Reshaping a minibinder against the penicillinase repressor

The surface that the binder covered on this Bacillota penicillinase repressor lay mostly along the helices of its C-terminal half, where leucine, isoleucine, methionine and phenylalanine side chains sat among serines and a few charged residues. The binder, a 65-residue minibinder, presented three helices to it. Nothing was tested at the bench: all structures and effects on binding were computed predictions.

Target sequence: MNKLTKRESDIMEVLWKNERDMSANDILQASEGMSIYTIQQVLQRLLAYGFIEVASIGKNKKSLMRLYRPAVSEMLYYSSFMSSKTTSELAVNFIEESEDLEILKQLEDLIKRKEKELKGRGE

Starting binder: SNSDIEFLIVIVYNLTSQLLREGGSEENREEFDRLVRRYARNPDEKREFLDELIELYERIAREMQ

The two are predicted to dock like this:
């Protein structure tokens, strides 16, 4: 997944935090240190990357305006940069602390599939 | 629990992303993108997303063998 710049991530954090569709002006009011012009430029890039989408068209007096929402969840964005080491450490902690048998079974099935793949190579 | 489901989602998401980088088809990339976008719109549908993502992962893994 594309790594966002500071300005891009700042806008995504506003969208993820507010859990509602937001116009460029809504984002301006909820953010610091960016002009409306900068926000609109960043929104165009985020649209092009596929990180946001236009949810609807709103009305402000006599003008139409786009309302934006995330197209990628915060959880999935940050997890896409996790190292194999970090992922392994989280997996061990999850296995030690989980009490959800259905989820543990699904994890077991994934592991067994990978083991079968590896054994087929070595046999 | 929601945290257990979320952890497994992260695992399967990263496994699928890795397979697609290694040689996934355009059709599989498009389906992956559709699932991710739908989950972003419907973050409460964690079980459904997890199940669909596992099915996609398994299909891609089989096709790449």
């Amino acid at each position: 997944m594309n790594k966002l710049t500071k300005r891009e991530s700042d806008i995504m954090e506003v969208l993820w935090k507010n859990e509602r569709d937001m116009s460029a002006n809504d984002i301006l009011q909820a953010s610091e240190g960016m002009s409306i012009y900068t926000i609109q430029q960043v929104l165009q890039r985020l649209l092009a990357y596929g990180f946001i989408e236009v949810a609807s068209i709103g009305k402000n007096k006599k003008s139409l305006m786009r309302l934006y929402r995330p197209a990628v969840s915060e959880m999935l964005y940050y997890s896409s940069f996790m190292s194999s080491k970090t992922t392994s450490e989280l997996a061990v902690n999850f296995i030690e602390e989980s009490e959800d048998l259905e989820i543990l079974k699904q994890l077991e099935d994934l592991i067994k599939r990978k083991e079968k793949e590896l054994k087929g190579r070595g046999e | 629990s929601n945290s257990d489901i979320e952890f497994l989602i992260v695992i399967v998401y990263n496994l699928t992303s890795q397979l697609l980088r290694e040689g996934g088809s355009e059709e599989n990339r498009e389906e992956f993108d559709r699932l991710v976008r739908r989950y972003a719109r419907n973050p409460d549908e964690k079980r459904e997303f997890l199940d669909e993502l596992i099915e996609l992962y398994e299909r891609i893994a089989r096709e790449m063998q």

The first round checked R41->V, in the binder's second helix, in silico, and it looked like a wash. The arginine had rested against target R69, putting two positive charges close together. Valine kept the contact without the charge, but relieving that apparent repulsion brought no net gain, so R41 stayed.

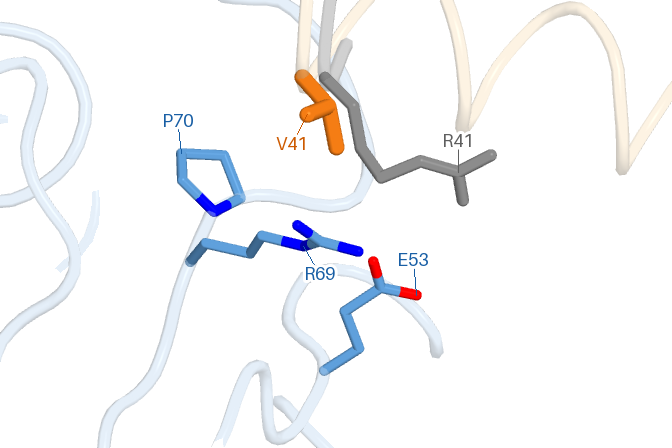
Binder edit R41->V beside target E53, R69 and P70, with the old side chain in gray, the new one in orange and target residues in blue. In every panel, a dashed line is a polar contact in that particular model; the text goes by what most predictions agree on, which may be fewer bonds.

Next under evaluation was D4->V, near the start of the first helix, and the result was a looser predicted binder than the starting design. The aspartate had touched target F94, S98 and I103 and hydrogen-bonded to S98, despite the like charge of target D100 nearby. With valine the binder could not be placed reliably. The hydrogen bond, which valine's side chain cannot make, may have helped seat this end of the helix. D4 was retained.

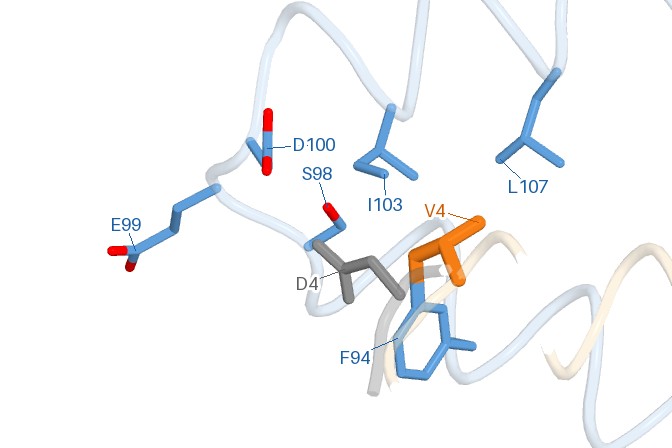
Binder edit D4->V among target F94, S98, D100 and I103.

E6->N, also in the first helix, helped predicted binding. Glutamate and asparagine both lay against target M75, so the contacts did not explain the gain. Possibly a shorter, neutral side chain was easier to accommodate beside a methionine. With N6, this became the best design so far.

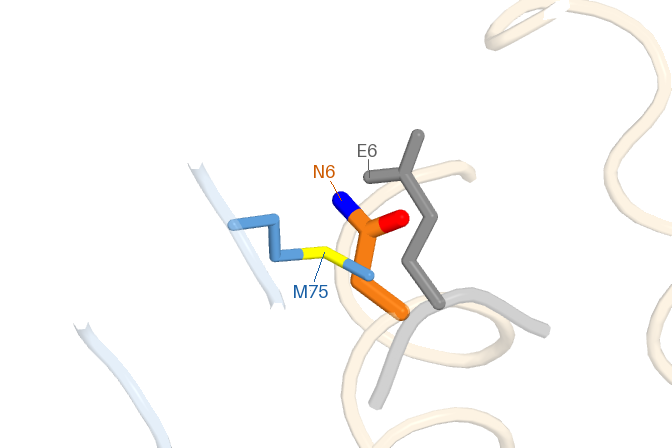
Binder edit E6->N next to target M75.

D4->L was then modelled on that design and looked like a large downgrade. The aspartate had still been touching target F94 and hydrogen-bonding to S98, whereas the leucine variant found no trustworthy binding position. Hydrophobic replacements of two different shapes had now fared poorly, suggesting that the site depended on the aspartate's polar chemistry. The edit was dropped.

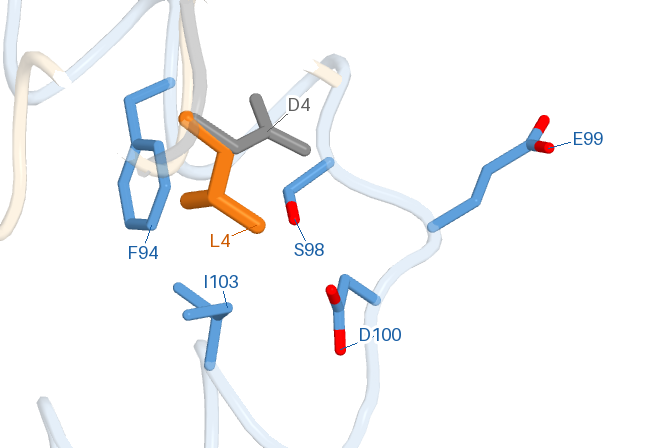
Binder edit D4->L, with the variant overlaid on the earlier design's pose, near target F94, S98, D100 and I103.

The following round evaluated Y13->F in the first helix, giving a tighter predicted binder than the best design so far. Tyrosine had leaned on target L76, and phenylalanine kept that contact while also reaching target M1 and S80. Without the hydroxyl, which is costly to bury unless it finds a partner, the ring could presumably settle further into the patch. F13 was carried forward.

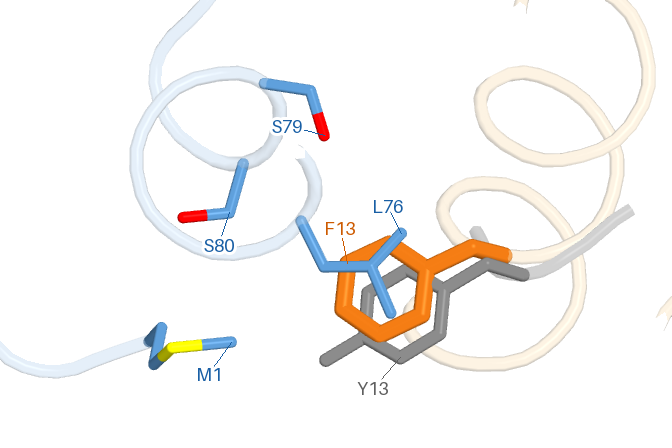
Binder edit Y13->F with target M1, L76, S79 and S80.

I11->P, midway along the first helix, severely hindered predicted binding. The isoleucine had only grazed target T87, so little direct contact was at stake, yet the proline variant had no well-defined placement. The likely cause was the backbone: proline lacks the amide hydrogen that a helix needs and tends to kink it. I11 remained.

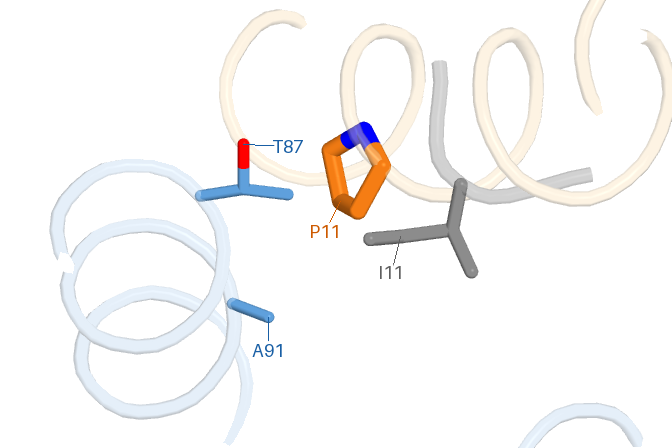
Binder edit I11->P near target T87 and A91.

Checked computationally, F7->M in the first helix looked like a large upgrade. Phenylalanine had covered target L90, A91 and F94. Methionine held only L90 and F94, and binder L8 lost touch with target Q106, but binder I11 now settled onto target L90, A91 and F94. The rigid ring may have been propping the helices apart, with a slimmer side chain letting the residue one turn along close in. M7 joined the best design so far.

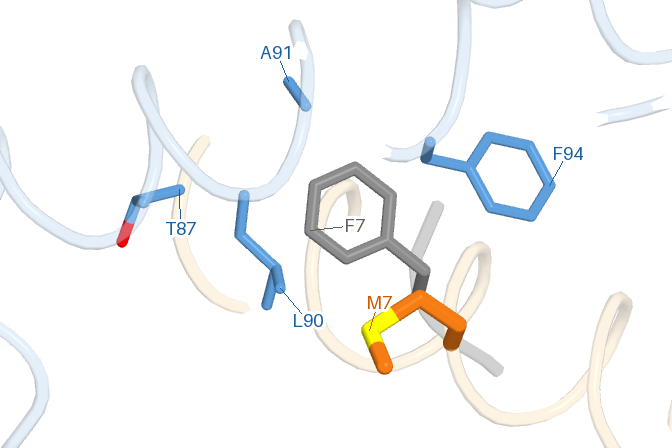
Binder edit F7->M against target T87, L90, A91 and F94.

When A40->Y in the second helix was evaluated, the binder was predicted to be far looser than the best design so far. The alanine's methyl group had been tucked against target A71 and V72, in a loop. With tyrosine no dependable complex emerged, most plausibly because so close an approach left no room for a ring. The alanine was kept.

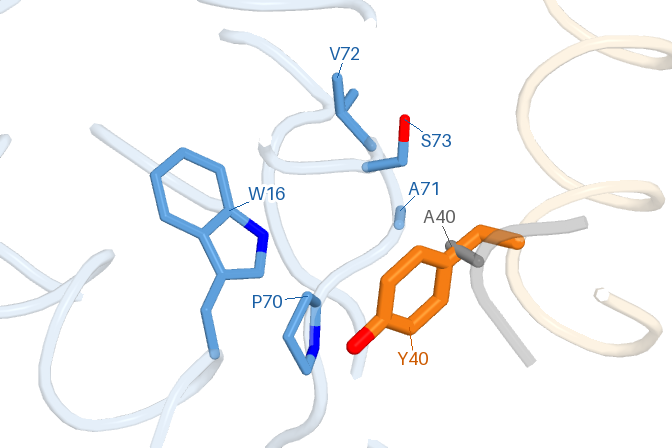
Binder edit A40->Y beside target W16, P70, A71, V72 and S73.

Together, the first-helix edits M7->F and V12->A hindered predicted binding. The restored ring regained target A91 while binder I11 lost target L90 and A91, largely reversing the earlier rearrangement. Alanine scarcely reached target L110, where valine had rested. Binder V10 also lost target M82, and new contacts elsewhere, such as binder L15 with target K114, evidently did not compensate. The result agreed with the earlier comparison at position 7, although the share due to V12->A could not be separated. Neither edit was adopted.

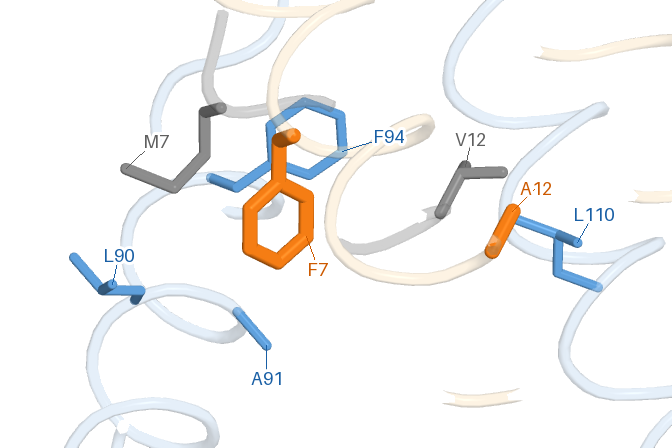
Binder edits M7->F and V12->A with target L90, A91, F94 and L110.

In the computed comparison, S1->D at the binder's N-terminus appeared to make little difference. Neither serine nor aspartate made a lasting contact with the target from this loop position, so the added charge had no evident partner. S1 stayed.

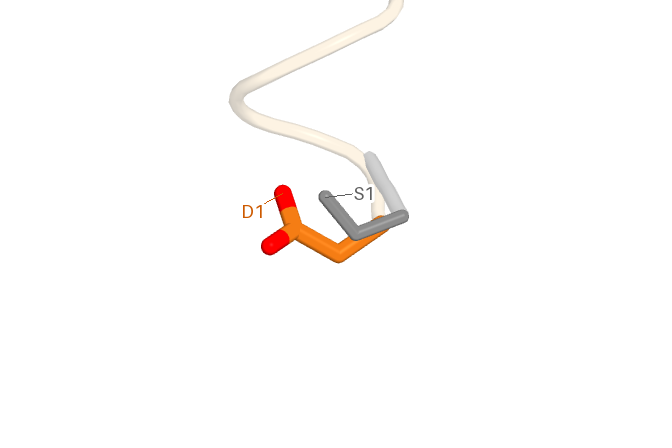
Binder edit S1->D, with no target residue near enough to be drawn.

R47->H and M64->K, both in the third helix, were evaluated together, and the binder was predicted to be about as tight as the best design so far. In that design's model R47 only brushed target I103 and Q106, and histidine brushed I103 alone. M64 had skimmed target E117 and R121, while lysine found no steady partner. Binder D4 gained a hydrogen bond to the backbone of target D100, and binder N14 and L15 lost target T87. These shifts may have offset one another, and the pair was set aside.

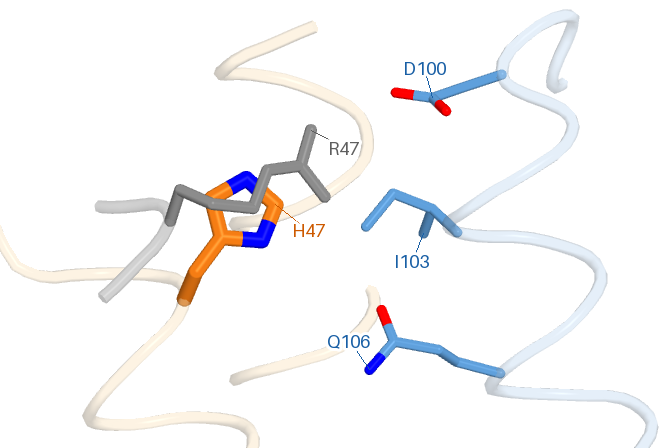
Binder edit R47->H near target D100, I103 and Q106.

Another round checked L8->A with V10->I in silico, and this first-helix pair looked like an upgrade. Alanine kept the leucine's contacts with target F94 and L107 but gave up I103. Isoleucine met the same target residues as valine had, M75, S79 and M82, with one more carbon to bury. Trimming one side of the helix and filling out the other may have improved its seating, but neither edit was tried alone. Both were carried forward.

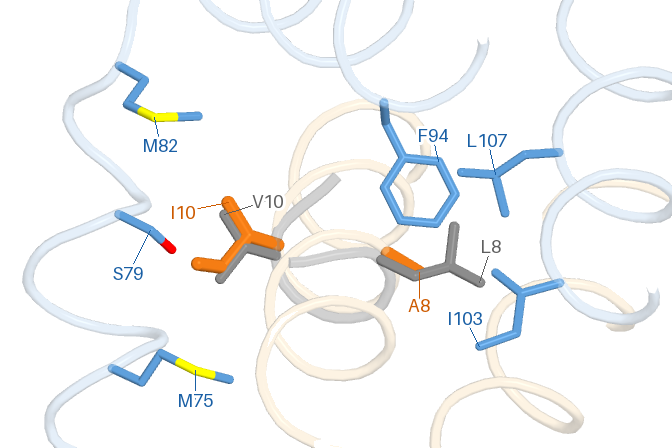
Binder edits L8->A and V10->I among target M75, S79, M82, F94, I103 and L107.

For this binder, M7->L was neutral for predicted binding. Leucine sat against target L90 and F94 just as methionine had. The site thus seemed to accept either of these nonaromatic hydrophobic side chains, with no particular need for sulfur. M7 stayed in place.

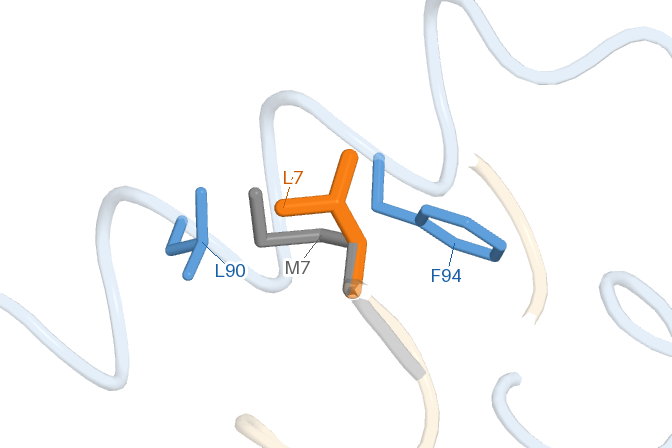
Binder edit M7->L against target L90 and F94.

Modelled together, I10->R and F13->V looked like a downgrade. Arginine kept target M75 and S79 but lost M82, and valine touched target S79 and S80 while giving up the ring's contacts with M1 and L76. Binder N6 and I9 also came away from target M75, and binder Y39 from target S73. New hydrogen bonds formed, from binder N14 to target T87 and the M82 backbone and from binder S17 to target S80, but apparently could not replace the lost hydrophobic packing. Either edit or both could have been responsible, and both were discarded.

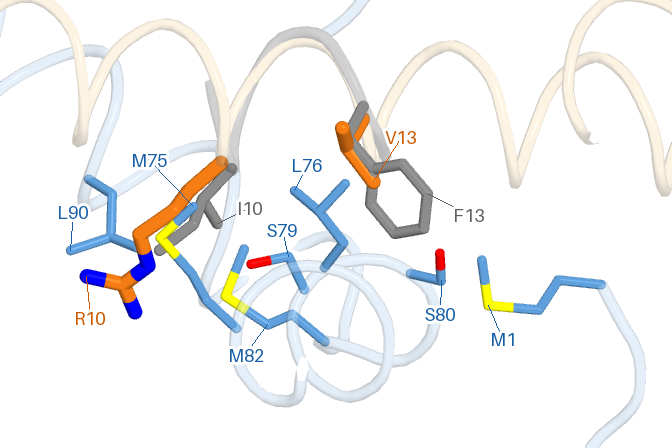
Binder edits I10->R and F13->V with target M1, M75, L76, S79, S80 and M82.

Evaluating D51->Q in the third helix gave a binder expected to hold about as tightly as the best design so far. The aspartate had hydrogen-bonded to target Q106, which glutamine only just reached. Binder A8 also lost target L107, and binder D4 came near the like charge of target D100. That none of this told on the outcome suggested that the hydrogen bond contributed little. D51 was retained.

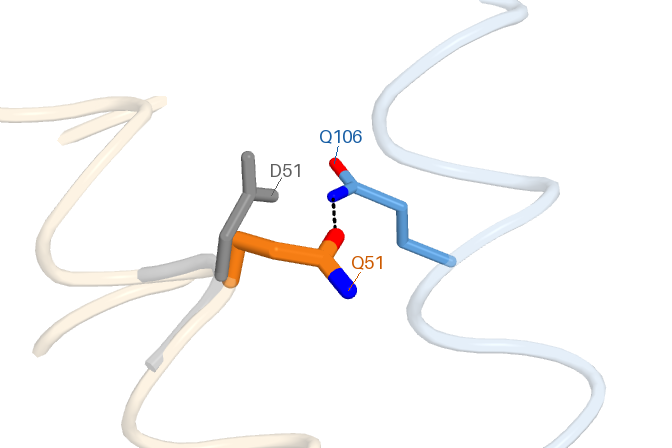
Binder edit D51->Q next to target Q106.

A8->I in the first helix, combined with L50->F in the third, hindered predicted binding. Isoleucine added target I103 to the alanine's contacts with F94 and L107, while position 50 moved from target I103 to Q106. Binder E22 gained a salt bridge with target K114, but binder D4 lost its hydrogen bond to target S98, and binder I5 and N14 lost target I103 and T87, respectively. The combined bulk may have nudged the first helix out of position, though neither edit could be blamed alone. Both were dropped.

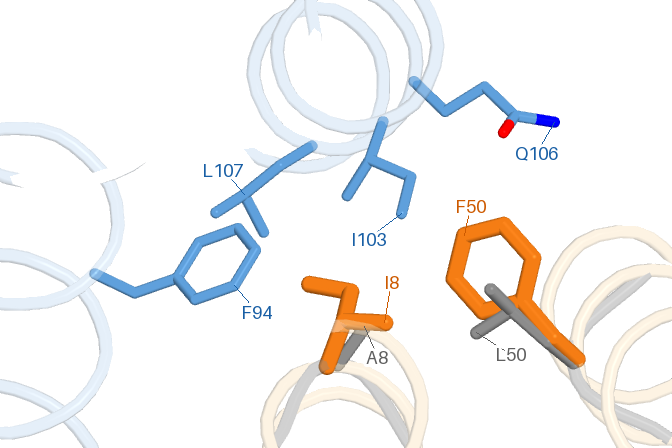
Binder edits A8->I and L50->F among target F94, I103, Q106 and L107.

The best design overall carried E6->N, F7->M, L8->A, V10->I and Y13->F, all in the first helix. It was predicted to bind far better than the starting design, with a confidently modelled interface.

Final binder: SNSDINMAIIIVFNLTSQLLREGGSEENREEFDRLVRRYARNPDEKREFLDELIELYERIAREMQ

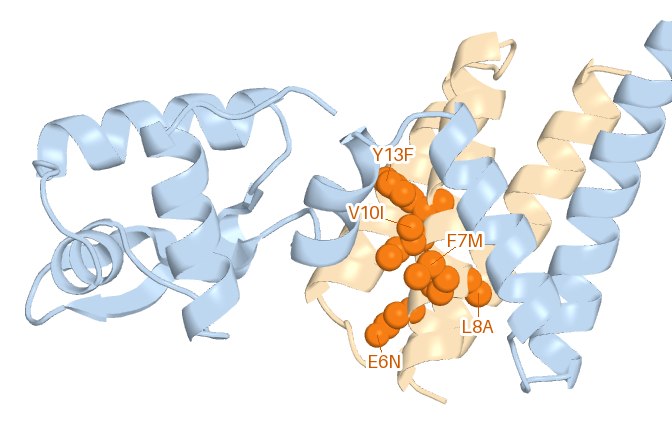
The whole final complex, with the target in pale blue, the binder in pale orange and the side chains that differ from the start as orange spheres.

What the predictions favored against this target was an unbroken first helix with closely fitted hydrophobic side chains. Methionine or leucine at binder position 7 suited target L90 and F94, leaving room for binder I11 on the same patch. Phenylalanine at 13 suited target M1, L76 and S80. Alanine at 8, facing target F94 and L107, was favored as a pair with isoleucine at 10, facing target M75, S79 and M82. Near the start of the helix the models preferred aspartate at 4, hydrogen-bonded to target S98, and neutral asparagine over glutamate at 6. In the second helix they preferred a small residue at 40, against target A71 and V72.

The predictions argued against valine or leucine at binder position 4, phenylalanine at 7, proline at 11 and a large ring at 40. They also disfavored enlarging 8 and 50 together, or combining arginine at 10 with valine at 13. The edits tried at 1, 41, 47, 51 and 64 changed little, so the fit of the first helix appeared to matter more to predicted binding than the charges around it.